Target: putative BTB/POZ domain-containing protein At3g29740 from Arabidopsis thaliana.

Target sequence: MASQTNKELFVGGLARILKEQRQVDVRLKAGDSDQKGVSISAHKLVLSARSEVFKMILETEEIKATTTLDTITLSELKHTELVALVE

Starting antibody Fv, numbered sequentially along each chain: VH: QVQLVQSGAEVKKPGSSVKVSCKASGGTIFPYRVSWVRQAPGQGLEYLGEVVGIFGTENYNKKFKGRVTITADKSTSTAYMELSSLRSEDTAVYYCARGTLDYGPGGGAFKYWGQGTMVTVSS VL: DVVMTQSPLSLPVTLGQPASISCRSSQSLVDSDGDNLLNWFQQRPGQSPRRLIYKASNRASGVPDRFSGSGSGTDFTLKISRVEAEDVGVYYCMQGLELPPTFGQGTKLEIK

A model of the two together, with the target as the first chain:
């Protein structure tokens, strides 16, 4: 089962990057003020793979125009809803 | 660099319909709130309705509900407003306006405006 | 519908002087986050409207700093600290809290 070992190493590496929040390239912020502007760090690739909605948002000209860590404000979501979508 | 380009002026008879297009260049339409506003000659601004294509959201001013249909087409980066059962008082310039990724009503709407489309309704 | 009332409806101003436009709503424009959902637009002669101010006091991108917005609840003001020739046009307030969004009647600013 040599292919299983390679699969385990790949999945484990990806899970570690996600868990440690390394190489994050986007921040998400809910619209409710009760969170003091708290944002959630995430990976554009992971969000895009999980959600067609996020994929379309992340492909917009607003997001593509920057090389720094973007913050996307999703004003119609509460912070708790945003956390549930990202996890 | 985002520009909204609307279809050309139209002359229509009472009882007919008109469909105005609004195409984005330097950006897109489907992920954003697109609103439609009209202005009768010498008059102020009046909201017709809106769509957010990606969420399937539609809202209409009840004054026009039943006569106004607003849609967004992802593949062509174009929004449309159709007004049916036209009357002479529908003579106006019709504007589209696009928002930002801040989808809230106060901060994420009416940032970019089209050039306007004159619709004249006369017998 | 929320009624938006502007005053004055006609505003002749001398170049270089300040101008002030009032907007009053028939109900509070404060949302659940504490933001005042009041917008100001400028429409120059023959042009589309242009957003100047959102959430009562935030200048939109590319708007000169001589424009400022203030107020809360039901009373709002747009100020131009020093009127320039390119400021001629009609100014509209708009509430964004309740559907449908509604506009004031407009204030025509002219150079006298």
């Amino acid at each position: 089962m040599a292919s299983q070992t390679n699969k385990e190493l790949f999945v484990g590496g990806l899970a570690r990057i996600l868990k440690e929040q390394r190489q994050v390239d986007v921040r998400l912020k809910a619209g409710d003020s009760d969170q003091k502007g708290v944002s959630i760090s995430a990976h554009k690739l992971v969000l895009s793979a999980r959600s067609e909605v996020f994929k379309m948002i992340l492909e917009t000209e607003e997001i593509k125009a920057t090389t720094t860590l973007d913050t996307i404000t999703l004003s119609e979501l509460k912070h708790t809803e945003l956390v549930a979508l990202v996890e | 660099q985002v520009q909204l380009v609307q279809s050309g002026a139209e002359v229509k008879k009472p009882g007919s319909s008109v469909k105005v297009s609004c195409k984005a260049s330097g950006g897109t339409i489907f992920p954003y709130r697109v609103s439609w506003v009209r202005q009768a000659p010498g008059q102020g601004l009046e909201y017709l309705g809106e769509v957010v294509g990606i969420f399937g959201t539609e809202n209409y001013n009840k004054k026009f509900k039943g006569r106004v249909t607003i849609t967004a087409d992802k593949s062509t980066s174009t929004a449309y407003m159709e007004l049916s059962s036209l009357r002479s008082e529908d003579t106006a310039v019709y504007y589209c306006a696009r928002g930002t990724l801040d989808y809230g009503p106060g901060g994420g709407a009416f940032k970019y405006w089209g050039q306007g489309t004159m619709v004249t309704v006369s017998s | 519908d929320v009624v938006m009332t502007q005053s004055p409806l006609s505003l002749p101003v001398t170049l270089g002087q300040p101008a002030s436009i009032s907007c009053r709503s028939s109900q509070s424009l404060v949302d659940s986050d504490g933001d005042n959902l009041l917008n100001w637009f400028q429409q120059r002669p023959g042009q589309s409207p242009r957003r100047l101010i959102y959430k009562a006091s935030n200048r939109a991108s590319g708007v000169p700093d001589r424009f400022s917005g203030s107020g809360s609840g039901t009373d709002f003001t747009l100020k131009i600290s020093r009127v320039e020739a390119e400021d001629v046009g009609v100014y509209y307030c708009m509430q964004g809290l309740e559907l449908p969004p509604t506009f004031g009647q407009g204030t025509k600013l002219e150079i006298k």

All structures and binding effects described here were predicted by computation, not measured.

## Trial 1

Heavy D102->N + G104->S changed CDR-H3 of the starting design, which had no reliable pose from which to read contacts. Predicted affinity rose, and the variant became the current lead. Heavy N102 lightly brushed target T73, as heavy S104 did target S75. Removing a negative charge may have suited this acidic region of the target, although the trial did not separate the mutations.

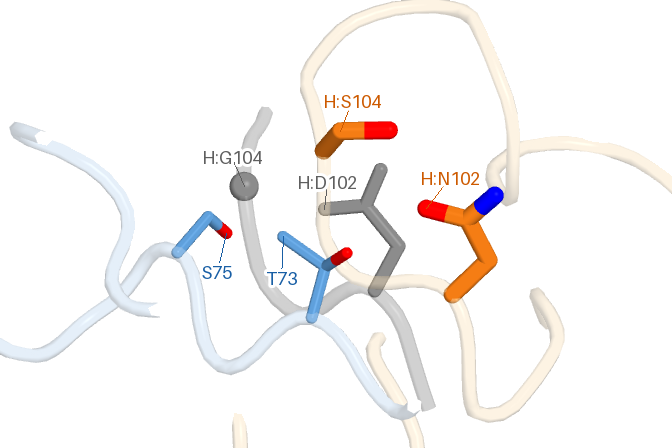
Heavy D102->N + G104->S beside target T73 and S75, with old side chains in gray, new ones in orange and target residues in blue. Only one of the repeated predictions is pictured each time, with dashes for its possible hydrogen bonds; the text goes by what most predictions agree on, which may be fewer bonds.

## Trial 2

Heavy Y103->K replaced a CDR-H3 tyrosine that lay against target L74 and S75 and hydrogen-bonded through its backbone to target T73 and S75. The modelled interaction got stronger, and the mutation was kept. Lysine retained those bonds without the packing, while heavy P31 gained contact with target M56. The backbone pairing apparently mattered more than the ring, and a positive charge probably complemented the target's nearby glutamates.

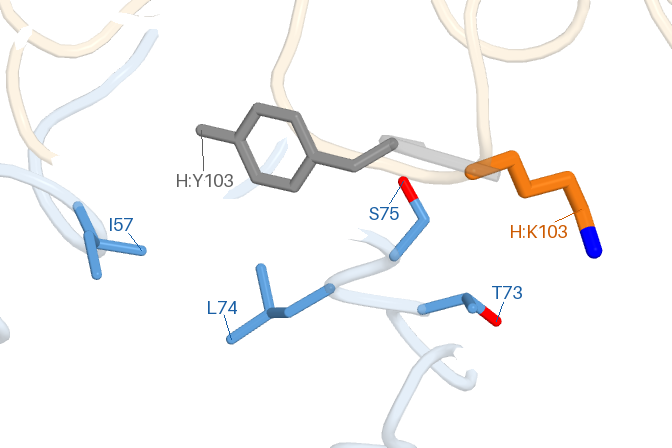
Heavy Y103->K with target I57, T73, L74 and S75.

## Trial 3

Heavy R33->T exchanged a CDR-H1 arginine that formed a salt bridge with target E76. Predicted affinity fell sharply, so arginine stayed. The antibody could no longer be placed reliably. Threonine, short and branched, may have been unable to fill the space beside that glutamate.

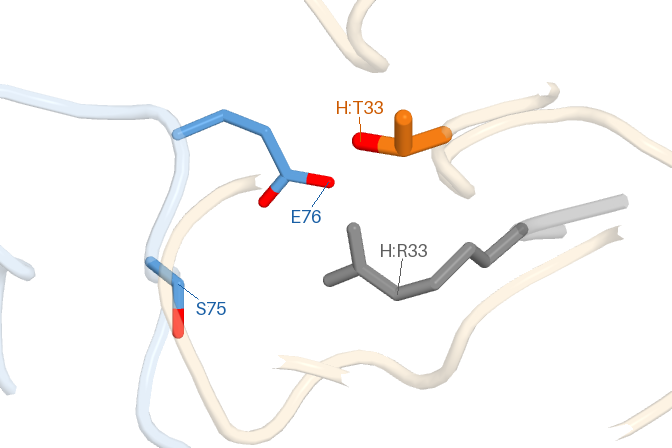
Heavy R33->T near target S75 and E76.

## Trial 4

Heavy G53->P altered a CDR-H2 glycine with no consistent target contact. Predicted binding was stronger, and proline entered the current lead. It made no lasting contact either, so the contacts did not explain the gain. Its restricted backbone may have steadied the loop carrying heavy I54 and F55.

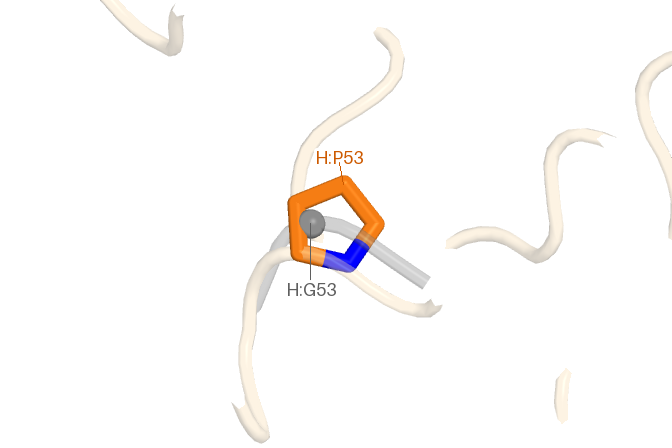
Heavy G53->P, with no target residue close enough to show.

## Trial 5

Heavy N102->E + K103->L changed neighbours in CDR-H3. The asparagine rested on target I72 and hydrogen-bonded to the backbone of target T73, while the lysine's backbone bonded to target T73 and S75. The modelled interaction became much weaker, and the pair was dropped. No dependable pose remained. An added acid and a lost positive charge could each have disfavoured this acidic surface.

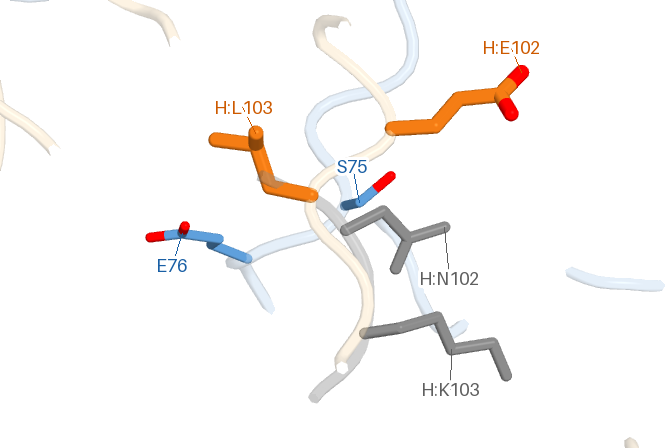
Heavy N102->E + K103->L near target S75 and E76, with the old binder overlaid on the new pose.

## Trial 6

Heavy P31->M + I54->G replaced a CDR-H1 proline touching target M56 and T60 and a CDR-H2 isoleucine touching target V53 and M56. Predicted affinity fell steeply, and neither mutation was kept. The binding arrangement became uncertain. Glycine removed a hydrophobic side chain from the target helix and methionine may have loosened CDR-H1, so either could have been responsible.

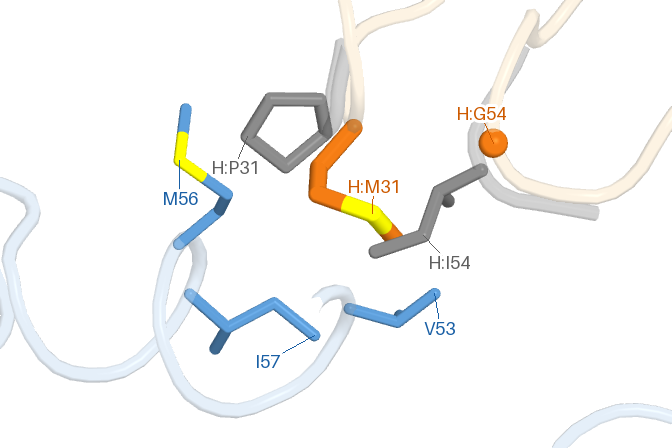
Heavy P31->M + I54->G with target V53, M56 and I57, the old binder superimposed on the new pose.

## Trial 7

Light L99->Y changed a CDR-L3 leucine that had no persistent contact with the target. Predicted binding was essentially unchanged, and leucine was retained. Tyrosine also failed to engage, suggesting a peripheral position. Elsewhere, light S32 met target D34, but the like-charged light D33 also came close to that aspartate.

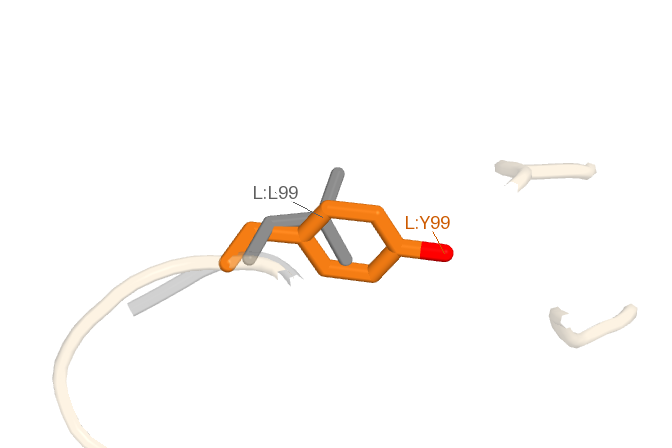
Light L99->Y, with no target residue near enough to draw.

## Trial 8

Heavy K103->L + light D35->N changed the lysine whose backbone bonded to target T73 and S75, along with a CDR-L1 aspartate lacking stable target contact. Predicted binding was far weaker, leaving the current lead in place. No trustworthy pose emerged. Leucine's presence here and in trial 5 cast suspicion on it, though it was never tested alone.

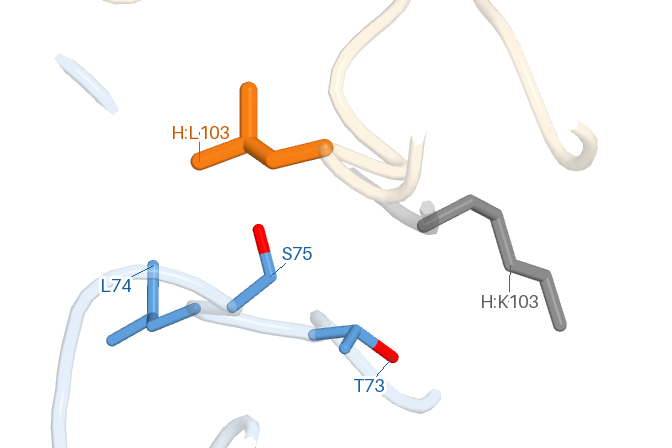
Heavy K103->L beside target T73, L74 and S75.

## Trial 9

Heavy T57->K + P105->Y replaced a CDR-H2 threonine resting on target E76 and a CDR-H3 proline grazing target S75. Predicted affinity rose slightly, and both mutations were carried forward. Heavy K57 still touched target E76 and added a salt bridge to target E81, whereas heavy Y105 made no regular contact. The bridge was a plausible but unisolated contributor, perhaps partly offset by the loss of another between heavy R98 and target E61.

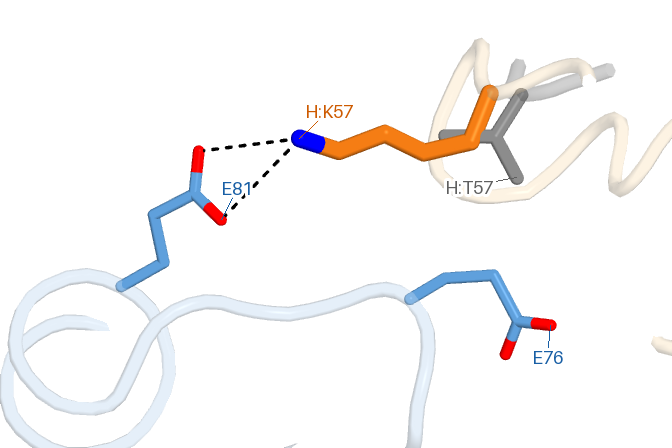
Heavy T57->K with target E76 and E81.

## Trial 10

Heavy I54->W + L101->Y enlarged the CDR-H2 residue touching target V53 and M56 and the CDR-H3 residue touching target I57. The modelled interaction got far weaker, and both were discarded. Tryptophan reached target V53, F54, I57 and L74, and tyrosine met target I57 and L74. However, heavy F30 lost target M56, and heavy P31 and Y32 lost target T60. The larger rings may have displaced CDR-H1 along the helix.

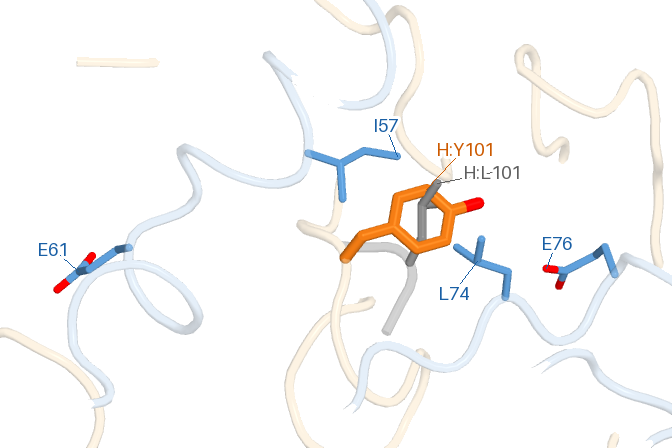
Heavy L101->Y among target I57, E61, L74 and E76.

## Trial 11

Heavy K57->Y exchanged the lysine that touched target E76 and bridged to target E81. Predicted affinity fell, so lysine remained. Tyrosine preserved the first contact but not the salt bridge, and heavy V52 and F55 lost their contacts with target E76 and L74, respectively. This supported a role for positive charge at this position.

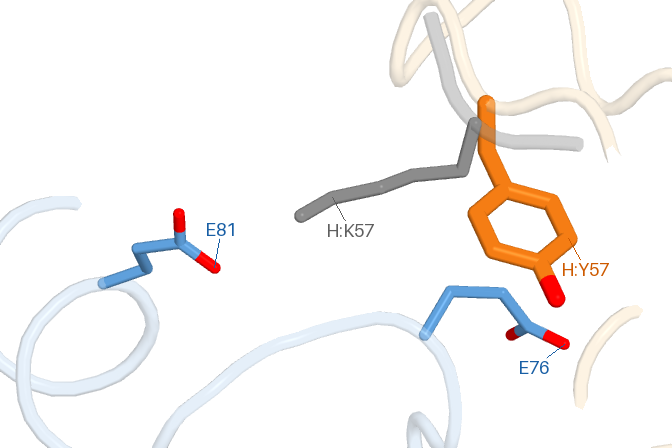
Heavy K57->Y beside target E76 and E81.

## Trial 12

Heavy R33->H replaced the CDR-H1 arginine salt-bridged to target E76. Predicted binding was stronger, and this variant became the current lead. Histidine only grazed the glutamate, but heavy E50 now lay against it, heavy K57 reached target L77, and heavy K103 settled against target T73. The bridge was evidently dispensable, and a compact ring may have filled the space better than threonine while letting its neighbours approach.

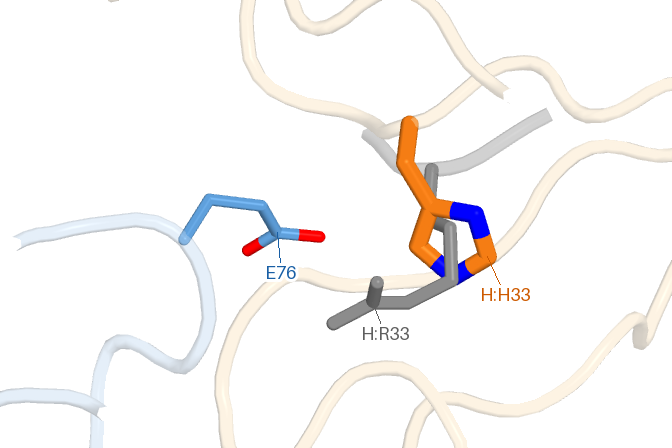
Heavy R33->H next to target E76.

## Trial 13

Heavy H33->Y put a larger ring in place of the histidine that skimmed target E76. A large fall in predicted affinity followed, and histidine was retained. Tyrosine pressed against the glutamate and hydrogen-bonded to it, but the pose shifted, separating heavy F55 from target L74 and heavy K57 from target L77. Unlike flexible arginine, the long, rigid side chain probably could not fit without moving the interface.

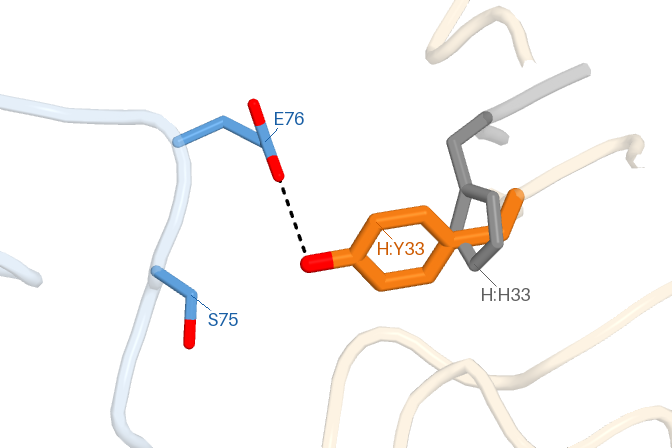
Heavy H33->Y with target S75 and E76.

## Trial 14

Heavy N102->D restored the starting residue where asparagine touched target E61 and I72 and hydrogen-bonded to the backbone of target T73. The modelled interaction became much weaker, and the reversion was rejected. There was no longer a credible pose. Aspartate has nearly the same shape, so the likely causes were repulsion from target E61 and loss of the amide's hydrogen-bond donor.

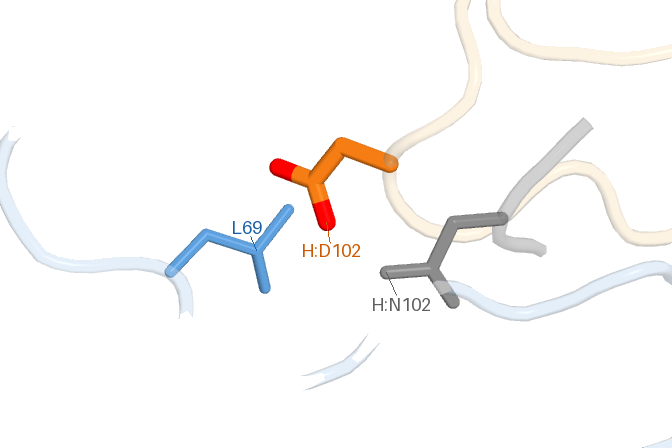
Heavy N102->D near target L69, with the old binder overlaid on the new pose.

## Trial 15

Heavy N102->D + K103->Y reverted both the asparagine contacting target E61, I72 and T73 and the lysine lying against target T73 and pairing with its backbone. Predicted binding was far weaker, and the current lead stood. The antibody again lacked a reliable placement. Aspartate alone had done this in trial 14, so tyrosine's share was unclear, but it offered no rescue.

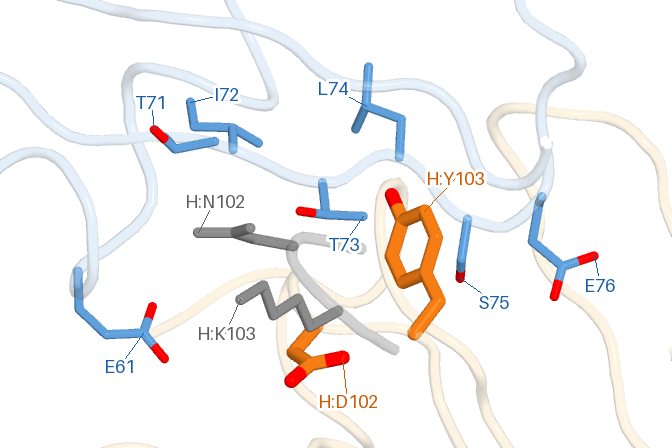
Heavy N102->D + K103->Y with target E61 and T71 through E76.

## Final design

The best design came from trial 12 and carried heavy R33->H + G53->P + T57->K + D102->N + Y103->K + G104->S + P105->Y, with the light chain unchanged. Its predicted binding was far stronger than that of the start, although confidence in the modelled interface was only moderate.

Final sequence: VH: QVQLVQSGAEVKKPGSSVKVSCKASGGTIFPYHVSWVRQAPGQGLEYLGEVVPIFGKENYNKKFKGRVTITADKSTSTAYMELSSLRSEDTAVYYCARGTLNKSYGGGAFKYWGQGTMVTVSS VL: DVVMTQSPLSLPVTLGQPASISCRSSQSLVDSDGDNLLNWFQQRPGQSPRRLIYKASNRASGVPDRFSGSGSGTDFTLKISRVEAEDVGVYYCMQGLELPPTFGQGTKLEIK

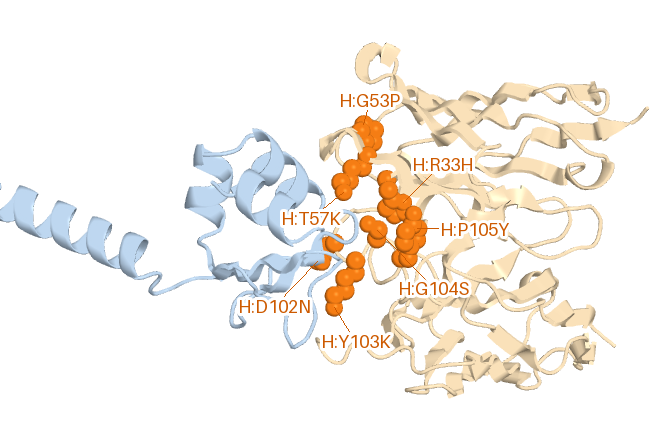
The whole final complex, with the target in pale blue, the binder in pale orange and side chains that differ from the start as orange spheres.

## What the predictions favoured

The heavy chain carried most of the interface. Along the target strand at I72 and T73, the predictions favoured a neutral amide at heavy 102 and lysine at heavy 103, whose backbone paired with the strand. Heavy S104 added hydrogen bonds to target S75 and E76. Heavy F30, P31, Y32, I54, F55 and L101 covered the largely hydrophobic patch formed by target V53, M56, I57, T60, L74 and L77, with medium-sized aliphatic residues at heavy 54 and 101 preferred over a pair of large aromatics.

Around target E76 and E81, the predictions favoured compact histidine at heavy 33 and positive lysine at heavy 57, with proline at heavy 53 possibly bracing CDR-H2. Salt bridges from heavy K111 to target E62 and from light D33 to target K29 were present but untested.

The clearest things to avoid were aspartate at heavy 102, threonine or tyrosine at heavy 33, and tyrosine at heavy 57. Glutamate at heavy 102, leucine at heavy 103, methionine at heavy 31 and glycine at heavy 54 were suspect, but were tried only in combination. Bulky residues that gained contacts while their neighbours lost them went with weaker predicted binding.